Binder variants against an oxidoreductase molybdopterin-binding domain-containing protein from Chlorobiaceae

Target sequence: MRVVENENTAIVCDSGQTKHRYRTFRGVLLKDFIDSAGVDMPNPRRRGEYYVLVRSTDDYNVIFAYNELYYGPAGEHTWVVFETDGEPLGENGPFLLLTAGDRVTGPRYVKCVNAVEVSKVAVPAP

Starting binder sequence: QAKYEAPVSPEMLKKAEAWLNKQRLAGGELHLDLDEIARKFAHDENFFGALLELRERKLKKKQQ

A model of the two together, with the target as the first chain:
Amino acid sequence: MRVVENENTAIVCDSGQTKHRYRTFRGVLLKDFIDSAGVDMPNPRRRGEYYVLVRSTDDYNVIFAYNELYYGPAGEHTWVVFETDGEPLGENGPFLLLTAGDRVTGPRYVKCVNAVEVSKVAVPAP
Amino acid sequence: QAKYEAPVSPEMLKKAEAWLNKQRLAGGELHLDLDEIARKFAHDENFFGALLELRERKLKKKQQ
């Protein structure tokens, strides 16, 4: 596994217009980043109750279902990014979240990412 | 491809592992403090390479 470079990634708003376009970026897949720490679930049958929260200093936060990243296509198209177009992120730092797999990519584009949390939802007893 | 990975020193692997140990919570939950990465390791791509190396080691353990 390695830090990846990707090309020509567009951030598309809900109207379909391109809001940002990056020629290149460098980062790691979000799932690979999580896997480096490892999620040791006490009850794997409850995997569907886990989510990933991506937090920012801008207080713009997004979530992914854990299974979405590991058993769906999003896992191959969601990156924690530290460089765009060959340059440090500057005001957008310290990290960006990019996802290229959504039909509309803007809603899960997150600047100023400062934490990634993996949590289990509380599911009340039946 | 591999051109963005810096060589991973044993010292950086140790730092990355120590950082990771602090991120693990009960019940399989995590809090990955990226501000700490930015403050302490932001100018050293070795840190990200170390994290990916540690991931590779975990995957190999699962296959055994």

All structures and binding outcomes described here were computed predictions, not measurements.

1. The interaction made by the L32F/E53K/K62R variant was predicted to gain strength over the starting design. In the binder's strand, F32 kept the leucine's backbone hydrogen bond to target V116 and its packing against target F33, I34 and V116, and also reached target A37. The larger ring may have filled this nonpolar patch better, although it was not tested alone. In the third helix, K53 made no lasting contact, R62 grazed target V39, and the unchanged K58 now met target A37. This variant became the reference, the best design so far.

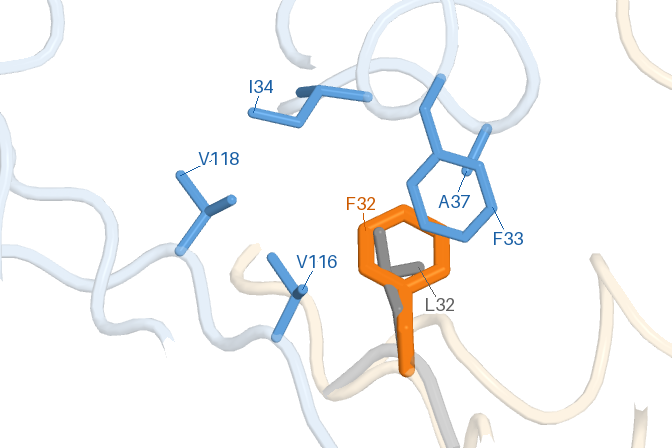
L32F beside target F33, I34, A37, V116 and V118, with the old side chain gray, the new one orange and target residues blue. Only one of the repeated predictions is pictured each time, with dashes for its possible hydrogen bonds; the description keeps to bonds found in a majority of the models.

2. Against the reference, G28A/L30V/G49F likely lost on binding by a wide margin, and no reliable complex emerged. Binder G28, in a loop, had shared a backbone hydrogen bond with target D40, while L30, in the strand, had lain against target A37, G38, V39 and V118. Alanine restricts a backbone more than glycine, and valine has less reach than leucine, so either could have contributed. Binder G49 had made no regular contact.

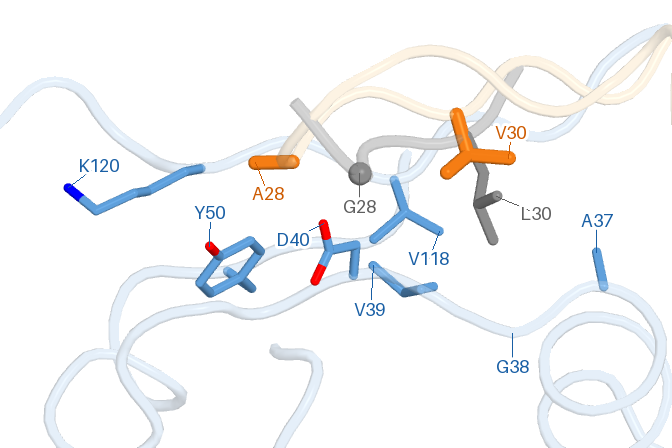
L30V and G28A near target A37, G38, V39, D40, V118 and K120.

3. The predicted affinity class for L20I/F48Y/L51H was severely compromised, and the binder could not be placed with confidence. Its first helix had used L20 to touch target S36 and A37. In its third, F48 had nestled among target V28, F33, F82 and F95, and L51 against target F33 and S36. A hydroxyl and an imidazole probably suited this largely nonpolar surface poorly.

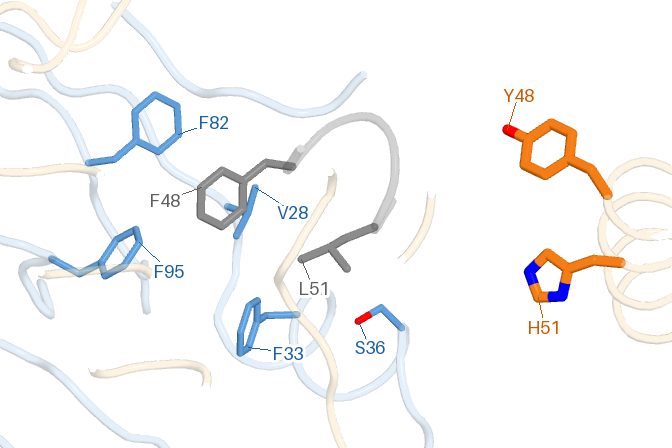
F48Y and L51H, laid onto the earlier design's pose, with target V28, F33, S36, F82 and F95.

4. The binder with E29L/H31F/L34Y was modelled as a far weaker hit than the reference, with no dependable placement. Binder E29 had hydrogen-bonded to the backbone of target K120, and H31 to target E117, bonds that nonpolar side chains cannot make. Binder L34, in the second helix, had fitted among target F33, F95 and N114 to V116, where tyrosine may have been too bulky.

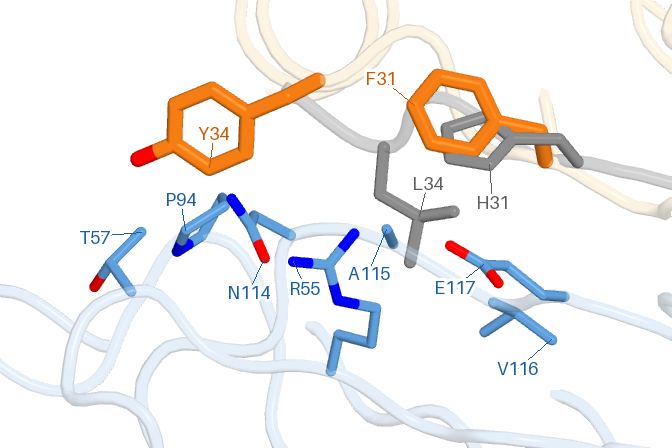
L34Y and H31F, laid onto the earlier design's pose, near target R55, P94, N114, A115, V116 and E117.

5. L30A/R55A was evaluated for its effect on binding, and the prediction was strongly unfavorable. Binder A30 still paired with the backbone of target V118 but no longer reached target A37, G38 or V39. In the third helix, A55 gave up the arginine's salt bridges to target D32 and D35. A new salt bridge from binder R62 to target D40 apparently did not offset the lost packing and charge pairing.

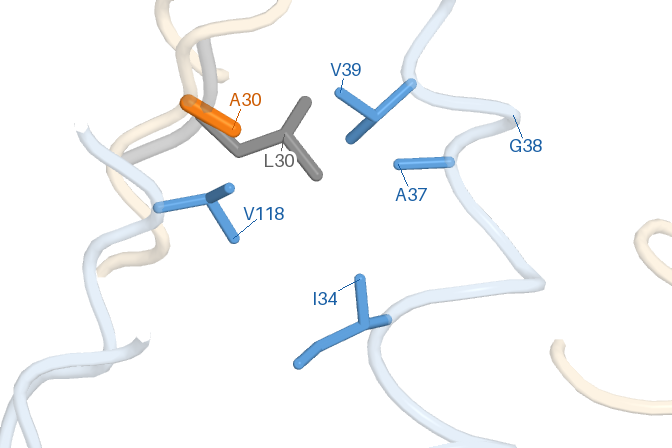
L30A with target I34, A37, G38, V39 and V118.

6. The interaction made by F48I/L51A was predicted to lose much of the reference's strength, and its geometry was uncertain. Both replacements kept the binder's third helix nonpolar but shrank side chains that had covered target F33. This suggested that the patch needed volume and shape as well as hydrophobicity.

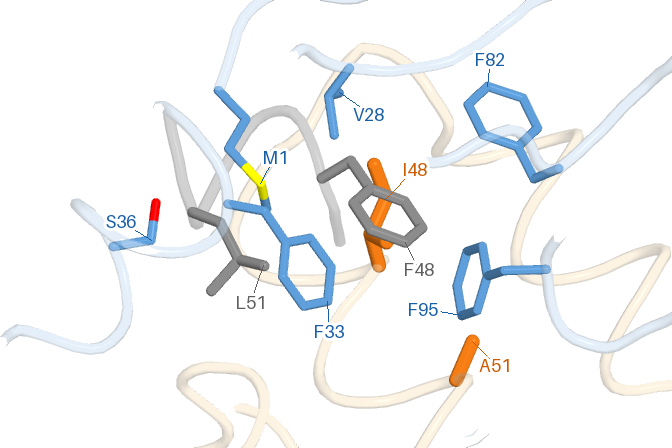
F48I and L51A with target M1, V28, F33, S36, F82 and F95.

7. Against the reference, L20Y/G28D/L52M likely lost heavily on binding, yielding no credible complex. Tyrosine may have crowded the site of binder L20 on target S36 and A37, and aspartate placed a negative charge where binder G28 had bonded to the acidic target D40. Binder L52 had rested on target M1, R2 and V28, and the effect of methionine there could not be separated from the rest.

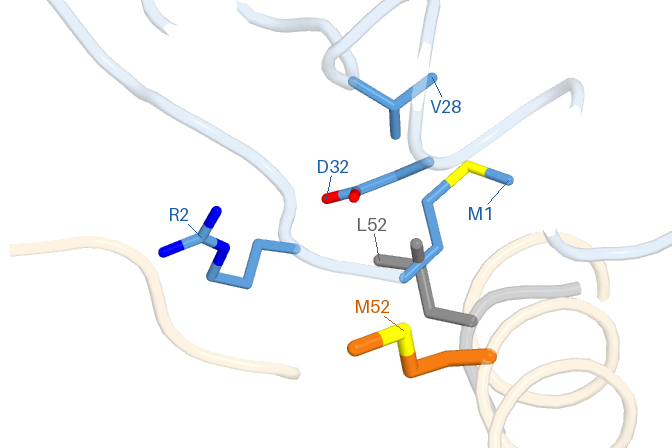
L52M beside target M1, R2, V28 and D32.

8. The computed affinity class for L34S/R55H was badly compromised, with no trustworthy binding mode. Serine was small and polar where binder L34 had packed against target F33 and F95. Histidine, shorter than arginine and mostly neutral, was unlikely to sustain the salt bridges to target D32 and D35.

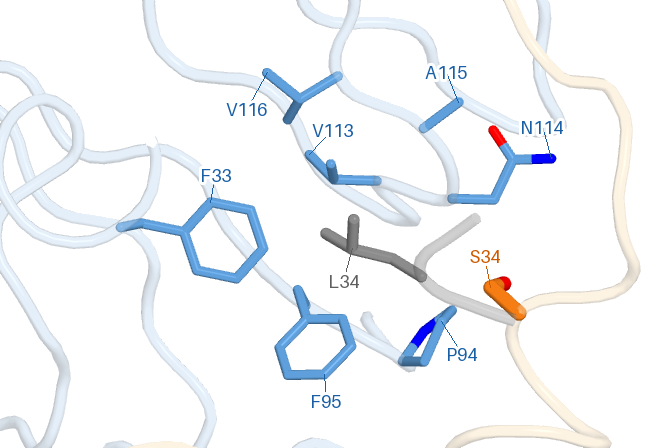
L34S, laid onto the earlier design's pose, among target F33, P94, F95, V113, N114, A115 and V116.

9. The binder with L30K/D35S/R55K was a much weaker predicted hit than the reference and found no convincing placement. Lysine brought a charge to the nonpolar site of binder L30, a plausible cause. Binder D35, in the second helix, had hydrogen-bonded to target N114. Binder K55 kept a positive charge, but whether it could stand in for arginine remained unknown.

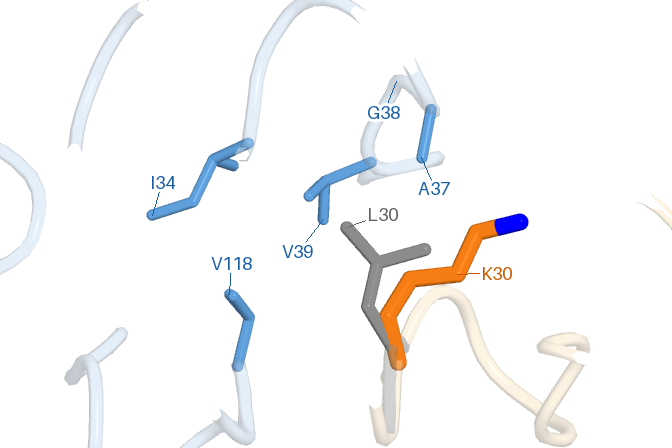
L30K with target I34, A37, G38, V39 and V118.

10. For E29I/D33E/I37V, the computed effect on binding was highly unfavorable. Binder I29 still touched target S119 but lost the hydrogen bond to the backbone of target K120. In the second helix, the shorter V37 kept target F95 but not F33, while E33 in the strand remained marginal beside target N114. Binder L30 and L34 also lost touch with target G38 and V116, respectively, suggesting that the loosening had spread.

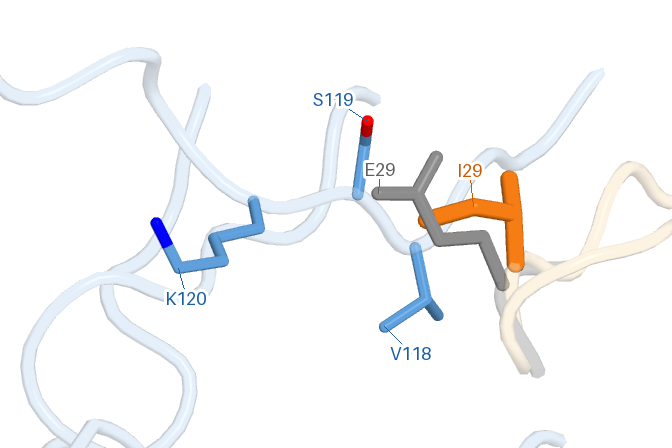
E29I beside target V118, S119 and K120.

11. The interaction made by H31R/K58R was predicted to gain strength over the reference. Binder R31 formed a salt bridge with target E117 where histidine had made a hydrogen bond, though it also approached the like charge of target R55. Binder R58 kept the lysine's packing on target A37 and added hydrogen bonds to the backbone of target D35 and A37, at the end of a helix, where exposed carbonyls suit a guanidinium group. Either arginine could have supplied the gain, which came despite binder Y4 leaving target R26. This variant became the reference.

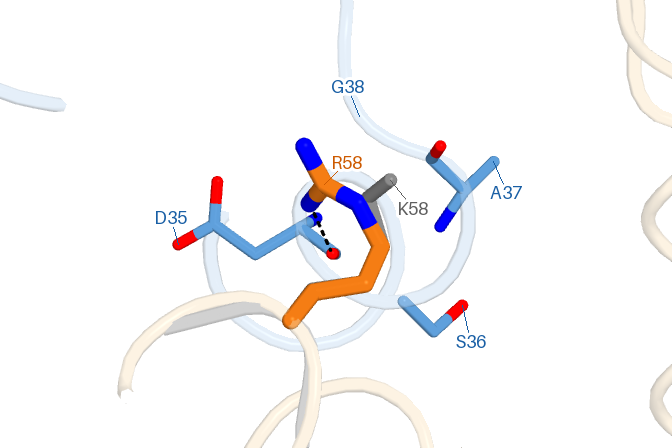
K58R with target D35, S36, A37 and G38.

12. Against the new reference, G49A/L51I/R55A likely lost on binding by a large margin. Binder A49 made no persistent contact, and I51 still touched target F33. Binder A55 escaped the like charge of target K31 but forfeited the salt bridges to target D32 and D35. The second helix also appeared to loosen, as binder L34 left target V116 and binder D35 lost its backbone bond to target N114.

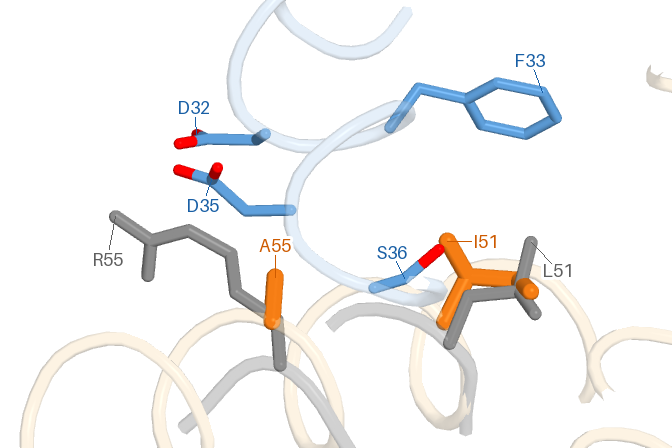
R55A and L51I with target D32, F33, D35 and S36.

13. The predicted affinity class for A2S/G49Q/R55A was compromised. Near the binder's N-terminus, S2 lost the alanine's contact with target R2, while Q49 only brushed target M1 and V3. The salt bridges at binder position 55 vanished again, and binder W19 and L34 parted from target F33 and V116, respectively. The recurring decline with R55A pointed to the value of arginine, without isolating it.

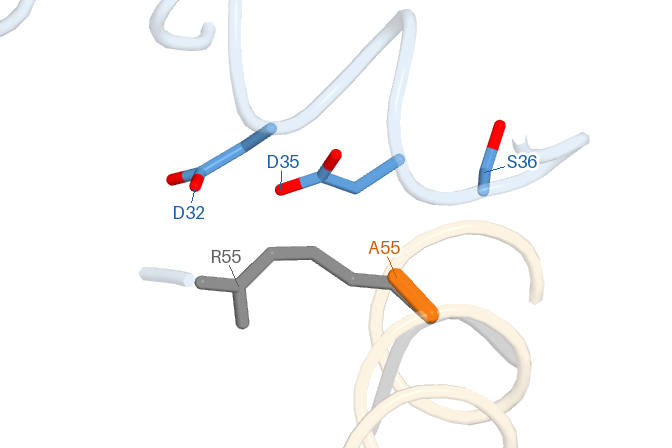
R55A with target D32, D35 and S36.

14. The binder with E5D/E45P/L52M was a stronger predicted hit than the reference. Binder D5 and P45 scarcely met the target, and the salt bridge from binder E45 to target R26 disappeared. Binder M52 kept target V28 and D32 but released M1 and R2. The new contacts came from the unchanged binder Y4, which packed against target V28 and D32 and hydrogen-bonded to the backbone of target L29. The replacements may have let the N-terminal loop settle there, and L52M alone seemed an unlikely cause of the loss in variant 7. This variant became the reference.

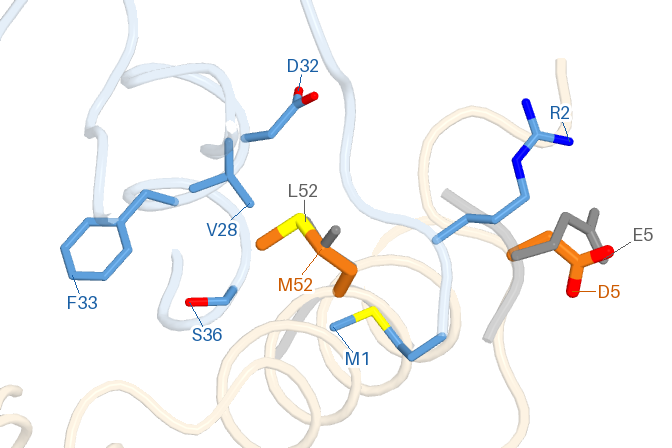
L52M and E5D with target M1, R2, V28, D32, F33 and S36.

15. R31M/P45A was evaluated for its effect on binding, and the prediction was roughly neutral. Binder M31 lay against target E117 without a salt bridge. Binder A45 reached target F82 and F48 reached target V80, while binder I37 left target F33. Either the salt bridge mattered little or the new packing compensated for it. The reference was retained.

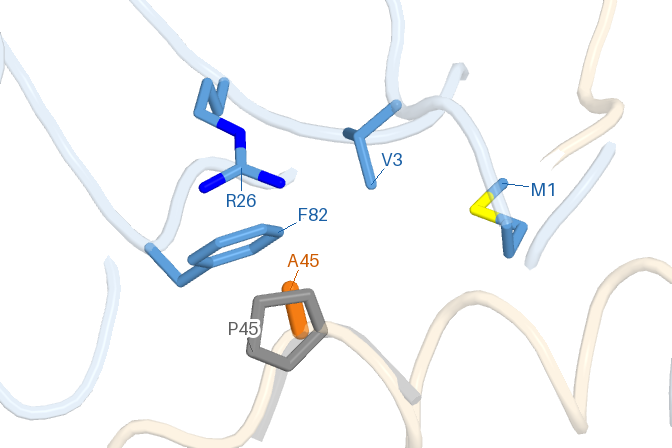
P45A with target M1, V3, R26 and F82.

16. The interaction made by R24K/L51R was predicted to fall far below the reference in strength, with no well-defined complex. Binder R24, in a loop, had hydrogen-bonded to the backbone of target A37, which lysine might have done less well. The more drastic change put a charge where binder L51 had covered target F33, probably at a high cost in desolvation.

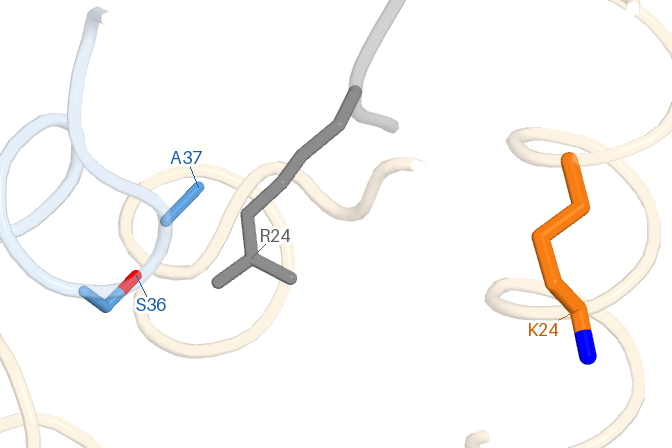
R24K, laid onto the earlier design's pose, beside target S36 and A37.

17. Against the reference, R31F/R58L likely lost badly on binding. Binder F31 packed against target A115 and E117 without the salt bridge, and L58 touched target G38 but could not hydrogen-bond to the helix end. Binder Y4 also lost its hold on target V28, L29 and D32. Since variant 15 had tolerated a nonpolar residue at position 31, the loss of R58 was a reasonable suspect, though the ring's bulk could also have mattered.

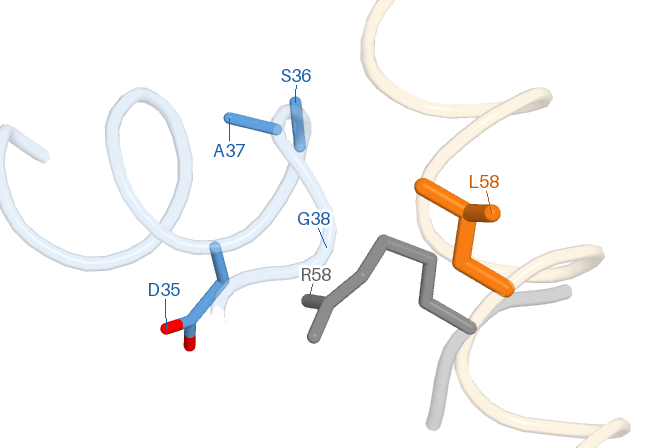
R58L with target D35, S36, A37 and G38.

18. The modelled affinity class for K3R/E29Q/L34E was severely compromised, and the binder's position was unreliable. Binder K3 had formed a salt bridge with target E76, and E29 had bonded to the backbone of target K120, but their replacements were conservative. A carboxylate in the hydrophobic site of binder L34 was the likelier cause.

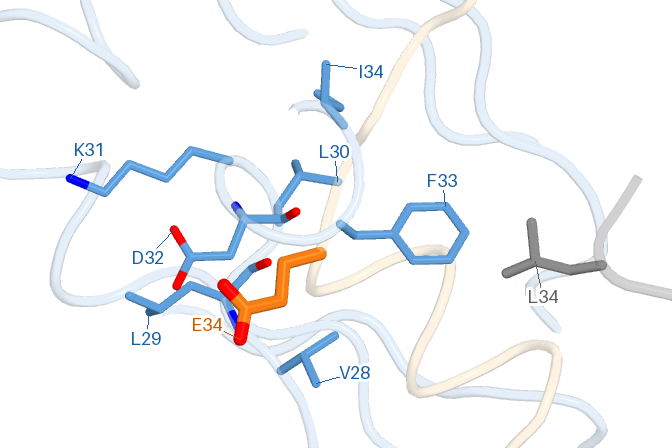
L34E, laid onto the earlier design's pose, with target V28, L29, L30, K31, D32, F33 and I34.

19. The binder with K3R/L30F/L34M was a far weaker predicted hit than the reference. Binder F30 lost target G38 but kept the leucine's other partners, and M34 kept all of its own and added target V113. Those contacts did little to explain the decline. The N-terminal loop offered a possible reason, as binder R3 paired with target E83 instead of E76, and Y4 moved from target V28, L29 and D32 to F82.

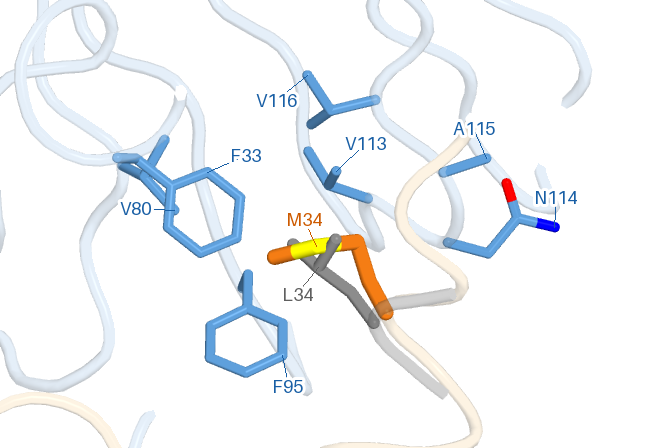
L34M among target F33, V80, F95, V113, N114, A115 and V116.

The best design was variant 14, which carried E5D/H31R/L32F/E45P/L52M/E53K/K58R/K62R. Its interface was modelled with confidence, and it was predicted to bind far better than the starting design.

Final binder sequence: QAKYDAPVSPEMLKKAEAWLNKQRLAGGELRFDLDEIARKFAHDPNFFGALMKLRERRLKKRQQ

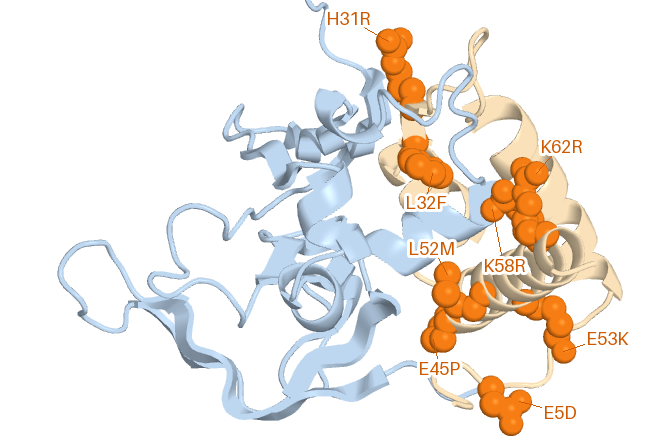
The final complex, with the target pale blue, the binder pale orange and the side chains that differ from the start shown as orange spheres.

The predictions favored a binder that paired its backbone with the target's strand at N114, V116 and V118 and covered the nonpolar surface around target F33 and F95. The preferred side chains were leucine at binder positions 30, 34 and 51, phenylalanine at 32 and 48, and isoleucine at 37. Every variant that altered L30, L34, I37, F48 or L51 fared much worse, whether the new residue was smaller, larger, polar or of similar size, although no replacement was tested alone.

Around this core, the predictions favored arginine at binder position 55, facing the acidic side of the target helix at D32 and D35, and at 24 and 58, bonding to that helix's end. They also favored keeping binder G28 by target D40, binder E29 by target K120, and binder Y4 against target V28, L29 and D32. Binder positions 31, 45 and 52 were more tolerant, accepting arginine or methionine, proline or alanine, and leucine or methionine, respectively. The changes to avoid were charged or polar groups in the core, shortened core side chains, and removal of the arginines along the target helix.